# Exploring side-chain changes in a nanobody against an ANTAR domain-containing protein

## The starting design

The starting design is a nanobody (VHH) modelled against a largely helical surface of an ANTAR domain-containing protein from Methylobacterium.

Target sequence: MARRQDETVTADKIAQVQRLSSALAARVRYAQMVRGPILPAQVDALLAAAMLLQEHGVPWPSLVEQVLHDLAQDLEHPEPSAAAEP

Starting nanobody: QVQLVESGGGSVQAGGSLRLSCAASGNTSSIILVGWFRQAPGKEREGVAALFPRIGVPYYADSVKGRFTVSLDNAKNTVYLQMNSLKPEDTALYYCAALTLSALGPNSERPRYDYWGQGTQVTVSA

Folding the sequences together gives this model.
Amino acid sequence: MARRQDETVTADKIAQVQRLSSALAARVRYAQMVRGPILPAQVDALLAAAMLLQEHGVPWPSLVEQVLHDLAQDLEHPEPSAAAEP
Amino acid sequence: QVQLVESGGGSVQAGGSLRLSCAASGNTSSIILVGWFRQAPGKEREGVAALFPRIGVPYYADSVKGRFTVSLDNAKNTVYLQMNSLKPEDTALYYCAALTLSALGPNSERPRYDYWGQGTQVTVSA
Repeated sequence: MARRQDETVTADKIAQVQRLSSALAARVRYAQMVRGPILPAQVDALLAAAMLLQEHGVPWPSLVEQVLHDLAQDLEHPEPSAAAEP
Repeated sequence: QVQLVESGGGSVQAGGSLRLSCAASGNTSSIILVGWFRQAPGKEREGVAALFPRIGVPYYADSVKGRFTVSLDNAKNTVYLQMNSLKPEDTALYYCAALTLSALGPNSERPRYDYWGQGTQVTVSA
């Protein structure tokens, strides 16, 4: 299915997914930096975009790489969200 | 709900290999990230490796890079940790854990792995 001559996914669509994934990554990275909440929809959309780029052999934007790396490395660092503070 | 069951622990000599399994059941489509953790007696639990199951991308702690490999069998909903070139300092109770979509959200604390297995012991003798 991914092989109907990869041209069924135009350069415009790939560029749009790259831009969307970068924008999502920036929002998640900001939340990571300020220890704010990370929303399920943001992560779900980011992973879907990352998967699509990967399926087409397209490298992830550097910001996407950073966010996924940080998610994998820092999940045990347990500063509560602002809502959990007294 | 997600359940995780580890297996494959045991005793080996230094330089040996073991493969741990983490079998997942329940709402496995909600899993964002699977992590392997270990805790030696008297030490803090530490992350060893992680895998984003949807995209198949692994991450490793520096202390295990090149020796440990994480992989996924989608048909069995099982994540493996292949541990090669084992050292006595790898001795620990090993846990798998899952971060699911339910651990995120505006009311959640900083994301944490929200489901954990009971652990499987790995002992590496000199």

Residues are numbered sequentially along each chain, without an antibody numbering scheme. All structures and binding outcomes here are computational estimates, and none has been measured.

The nanobody's CDR2 lays Phe52, Ile55, Val57 and Tyr59 over a hydrophobic patch that includes target Leu47, Met51, Trp60 and Leu68, while its Arg54 forms a salt bridge with target Asp44. CDR3 follows the target's Ile38 to Pro40 stretch, and binder Leu33, Leu99 and Tyr113 gather around target Leu75.

Each variant is built on, and compared with, the best design so far, called the parent.

## F52Y

Binder Phe52 rests against target Leu47, Leu68 and Leu71. Adding a hydroxyl to its ring is favored by the calculation, and F52Y is carried forward.

Tyr52 touches target Leu47, Leu68 and Ala72 and hydrogen bonds to the backbone of Leu68. The gain probably comes from adding a polar anchor while preserving aromatic packing.

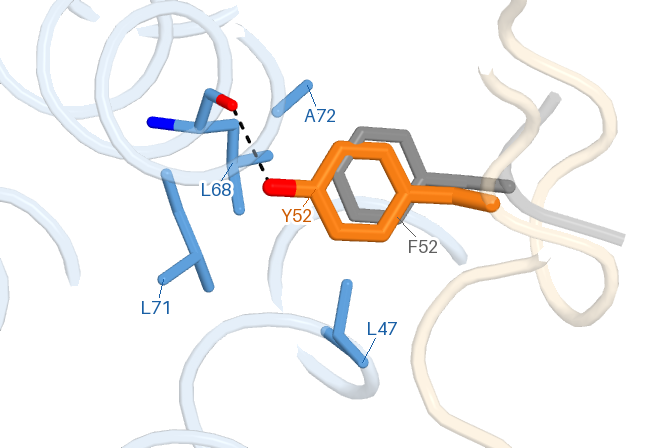
F52Y among target Leu47, Leu68, Leu71 and Ala72, with the old side chain in gray, the new one in orange and target residues in blue. Dashes in these pictures mark polar contacts in a single prediction; the text follows the consensus of the predictions, so the two can differ.

## Y113L

In CDR3, Tyr113 lies against target Leu75. With leucine in its place, the variant comes out far behind in the prediction.

No reliable binding pose emerges, so new contacts cannot be read. A broad ring may cover the target leucine, or support CDR3, better than a smaller aliphatic group.

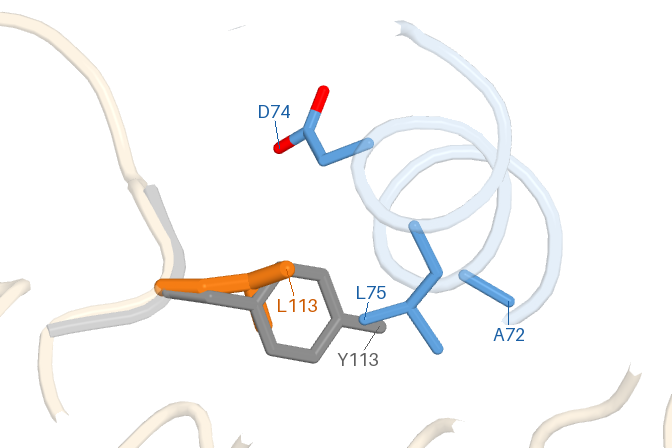
Y113L near target Ala72, Asp74 and Leu75.

## Y59S+G105M

In the parent, Tyr59 contacts target His69 and Ala72, and binder Gly105 shares a backbone hydrogen bond with target Ile38. The calculation strongly disfavors replacing them with serine and methionine.

The nanobody's placement becomes uncertain. Serine removes an aromatic surface and methionine could crowd the backbone pairing, but their effects cannot be separated.

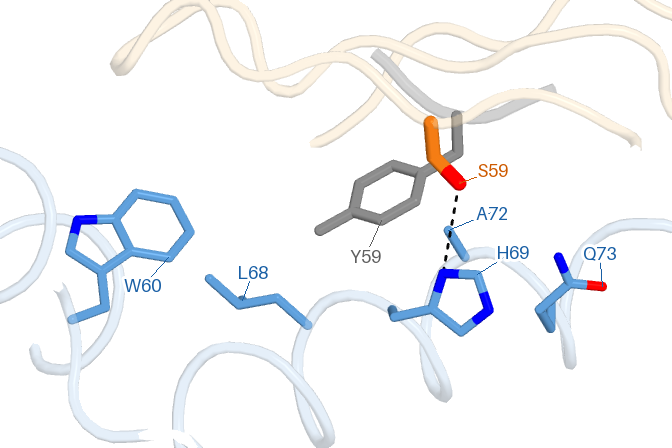
Y59S with target Trp60, Leu68, His69 and Ala72.

## L99M

Leu99 of CDR3 touches target Leu71 in the parent. Methionine comes out about level in the prediction, so leucine stays.

Met99 only grazes that target residue, and binder Pro106 loses contact with target Leu39. A flexible hydrophobic chain of similar size seems tolerated without adding anything.

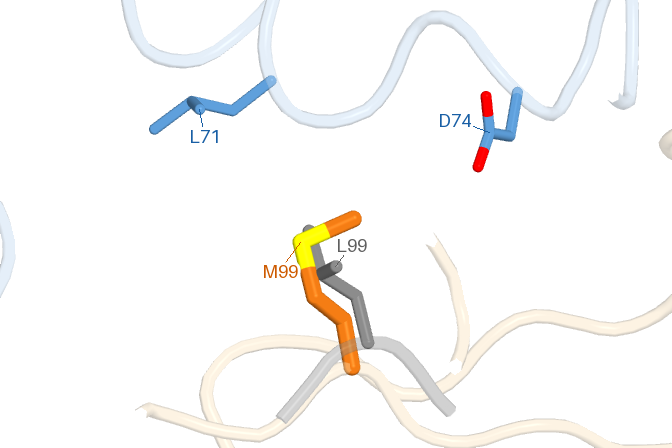
L99M beside target Leu71 and Asp74.

## V57L

Val57 of CDR2 sits against target Trp60. Lengthening it to leucine is strongly disfavored by the calculation.

Leu57 keeps that contact and reaches target Leu68. Binder Ile55 also gains target Leu47 and Ala50, and binder Phe37 gains target Glu76. These additions do not explain the result, a reminder that more contact need not mean a better fit.

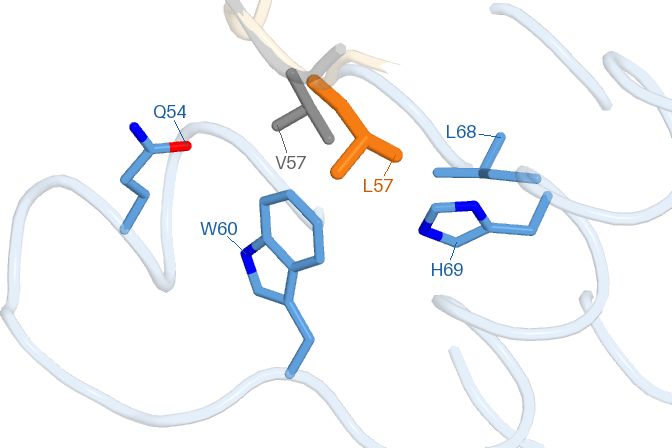
V57L with target Gln54, Trp60, Leu68 and His69.

## L33Y+G105V

Leu33 of CDR1 meets target Leu71 and Ala72, while binder Gly105 pairs with the backbone of target Ile38. Enlarging both puts the variant far behind in the prediction.

The model offers no dependable pose. Both variants that replace Gly105 fare badly, which suggests little room there, but each carries another change that could be responsible.

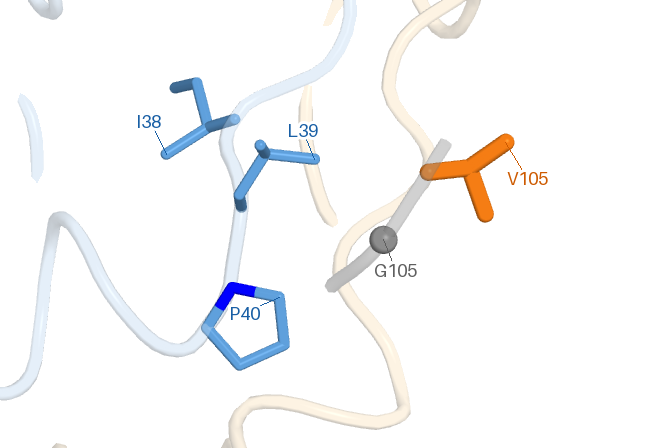
G105V near target Ile38, Leu39 and Pro40, with the variant laid onto the parent's pose.

## I55Y

Ile55 of CDR2 nestles against target Met51 and Trp60, and its backbone hydrogen bonds to target Gln54. Tyrosine here is heavily disfavored by the calculation.

The complex cannot be modelled with confidence. The large, polar-tipped ring plausibly overfills a space suited to isoleucine.

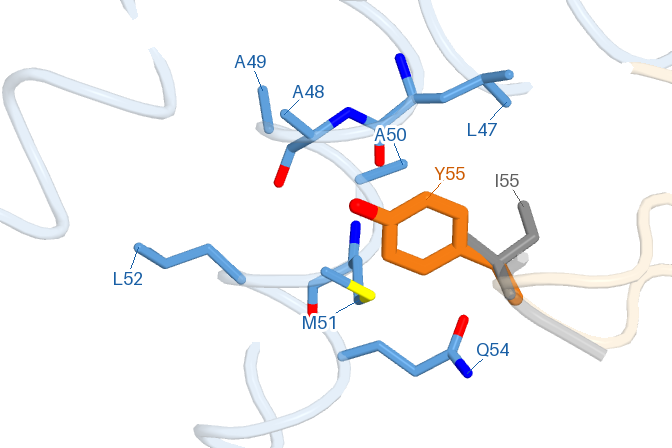
I55Y overlaid on the parent's pose, near target Leu47, Ala50, Met51 and Gln54.

## I55A+Y59N

This variant shrinks binder Ile55, which touches target Met51 and Trp60, and binder Tyr59, which touches target His69 and Ala72. It falls far behind the parent in the prediction.

Again there is no trustworthy pose. Loss of hydrophobic surface across CDR2 is a likely cause, though neither change can be singled out.

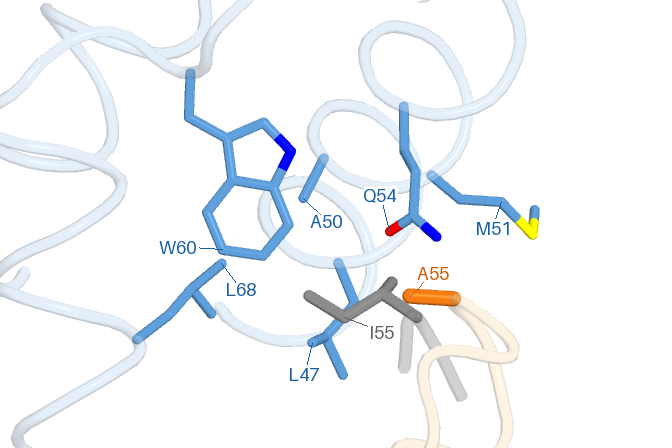
I55A among target Leu47, Met51, Gln54 and Trp60.

## L99I

Binder Leu99, next to target Leu71, becomes its isomer isoleucine. The calculation disfavors the swap.

Ile99 merely brushes target Asp74. Binder Ala50 picks up target Leu75 and binder Arg110 moves away from the like-charged target Arg35, but binder Leu104 loses target Leu39. Since methionine is tolerated, branching close to the backbone may be what disturbs CDR3.

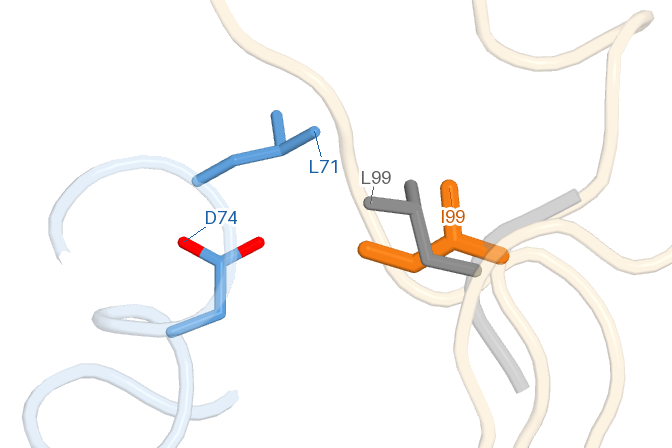
L99I beside target Leu71 and Asp74.

## P58A+E109R

Pro58 of CDR2 has no lasting contact with the target, and Glu109 of CDR3 only skims target Arg35 and Gly36. Together, alanine and arginine come out ahead in the prediction, and both join F52Y in the parent.

Ala58 still makes no steady contact, and Arg109 skims the same residues, so the contacts leave the gain unexplained. Loop shape or overall charge may matter, but neither change can take the credit alone.

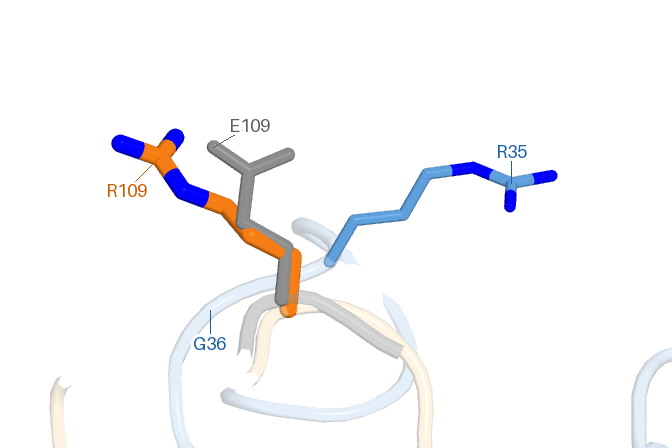
E109R near target Arg35 and Gly36.

## R110G

Binder Arg110 forms a salt bridge with target Glu76 and lies against target Arg35 despite their shared charge. Cutting it back to glycine is disfavored by the calculation.

Gly110 has no persistent target contact, and binder Leu104 loses target Leu39. The salt bridge and packing apparently outweigh any repulsion, and glycine may also loosen the loop.

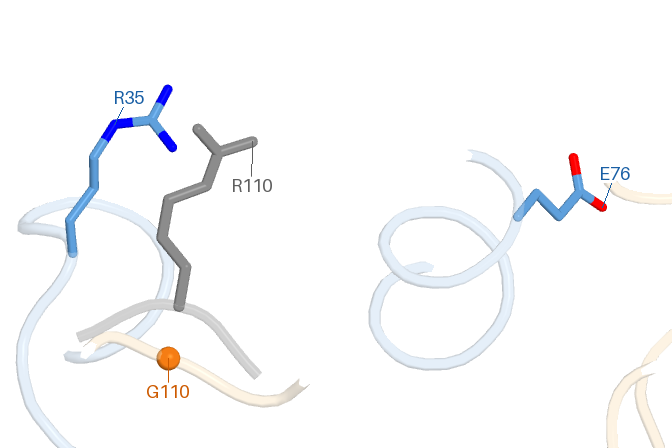
R110G with target Arg35 and Glu76.

## S108W

Ser108 of CDR3 lightly touches target Gly36, Pro37 and Ile38. The tryptophan variant comes out behind in the prediction.

Trp108 makes the same glancing contacts, while binder Arg110 stops packing against target Arg35. The ring seems to find no pocket and may unsettle its neighbors.

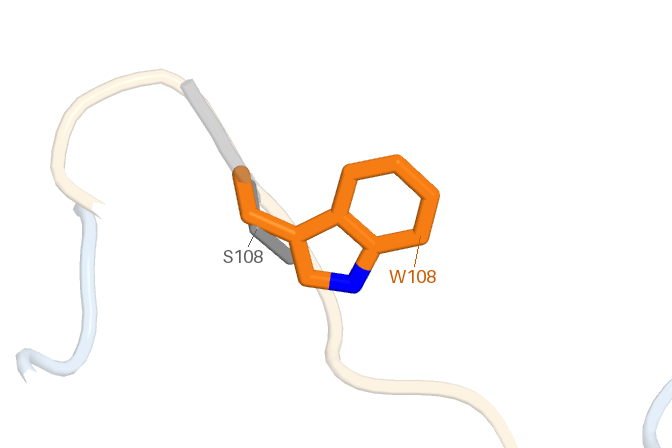
S108W, with no target residue close enough to be drawn.

## Y52W

Binder Tyr52 contacts target Leu47, Leu68 and Ala72 and hydrogen bonds to the Leu68 backbone. The calculation strongly disfavors tryptophan in its place.

No convincing pose is found. Tryptophan lacks the hydroxyl, but so does the original phenylalanine, which sits on this patch, so excess bulk is the likelier problem.

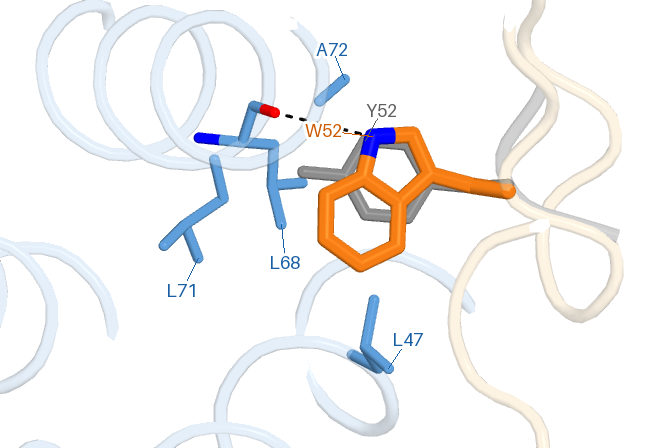
Y52W among target Leu47, Leu68, Leu71 and Ala72.

## L99V

In the current parent, Leu99 has no consistent target contact. Shortening it to valine leaves the variant behind in the prediction.

Val99 makes none either, while binder Leu104 and Arg110 lose their packing against target Leu39 and Arg35, respectively. Like isoleucine, valine branches at the beta carbon, supporting the idea that this position helps shape CDR3.

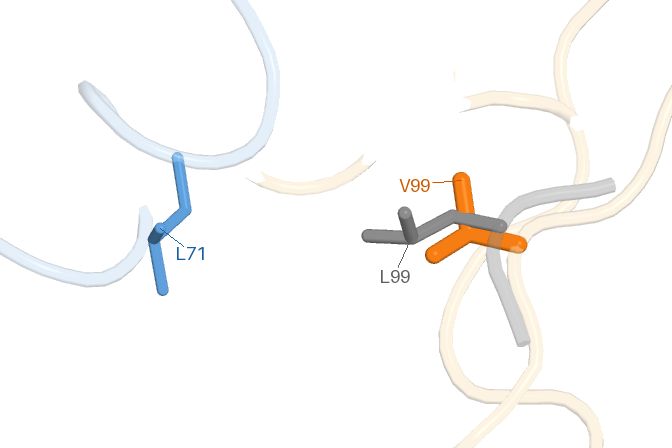
L99V near target Leu71.

## Y59I

Binder Tyr59 spans target His69 and Ala72. Isoleucine is sharply disfavored by the calculation.

Ile59 keeps only target His69, and binder Arg110 no longer packs against target Arg35. Made alone, this change suggests that the ring's reach along the helix matters, consistent with the paired variants carrying serine or asparagine here.

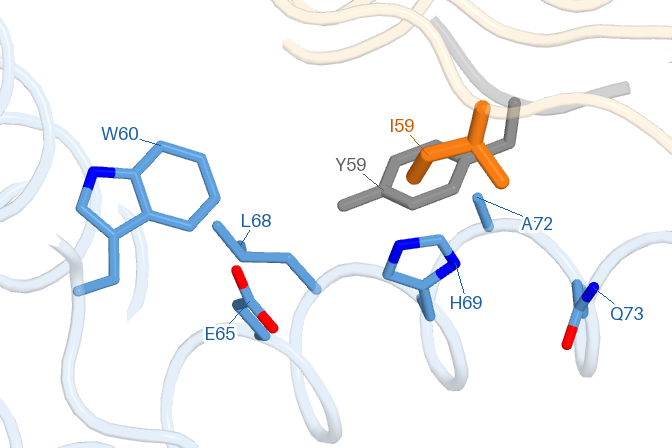
Y59I with target Glu65, Leu68, His69 and Ala72.

## L101V

Leu101 of CDR3 leans on target Pro40. Trimming it to valine comes out ahead in the prediction, and the change is kept.

Val101 only just reaches that proline. Binder Ile55 gains target Leu47, while binder Ile32 loses target Val43. The smaller side chain may let the nanobody settle differently against the hydrophobic patch.

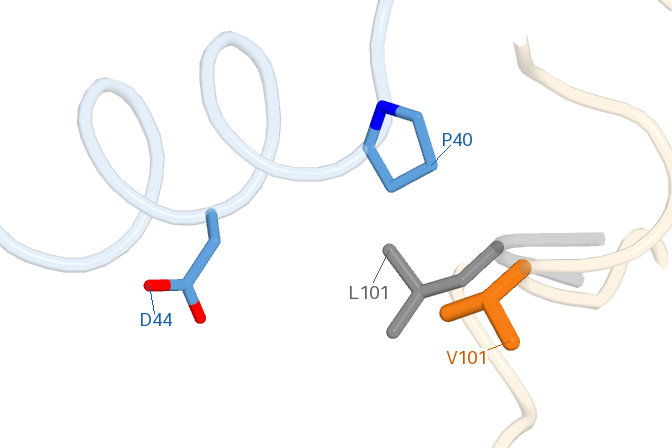
L101V beside target Pro40 and Asp44.

## The resulting design

The best design is F52Y+P58A+L101V+E109R. It comes out far ahead of the start in the prediction, with a confidently modelled interface.

Final nanobody: QVQLVESGGGSVQAGGSLRLSCAASGNTSSIILVGWFRQAPGKEREGVAALYPRIGVAYYADSVKGRFTVSLDNAKNTVYLQMNSLKPEDTALYYCAALTVSALGPNSRRPRYDYWGQGTQVTVSA

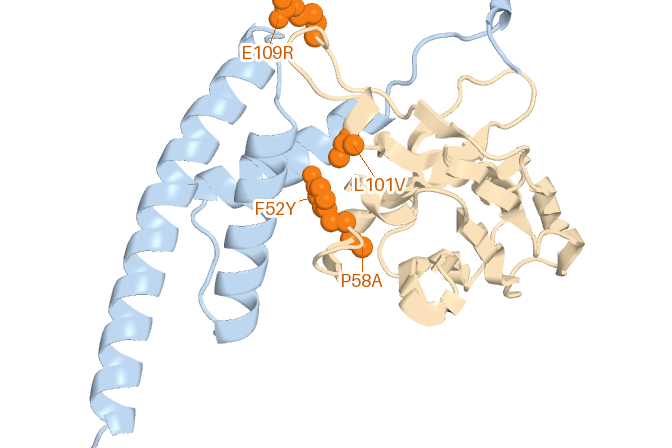
The whole final complex, with the target in pale blue, the binder in pale orange and side chains that differ from the start as orange spheres.

## What this target wants from a binder

The predictions favor closely sized side chains in CDR2. Binder Tyr52 covers target Leu47 and Leu68 and bonds to the latter's backbone. Aliphatic Ile55 and Val57 meet target Trp60, and the binder's aromatic Tyr59 spans target His69 and Ala72. Binder Arg54 pairs with target Asp44, though no alternative is tested.

In CDR3, they favor aromatic Tyr113 against target Leu75, leucine or methionine at position 99, and the smaller valine at 101. Binder Arg110 supplies a positive charge near target acids, pairing with Asp74 in the final model. Binder Leu104 and Gly105 hold the target segment around Ile38 through packing and backbone pairing. Binder Ala58 and Arg109 are supported only as a pair.

The predictions argue against extra bulk at binder positions 55, 57 and 108, tryptophan at 52, beta branching at 99, and removal of the rings at 59 and 113 or the arginine at 110. Replacing binder Gly105 also looks risky, although that evidence comes only from paired changes.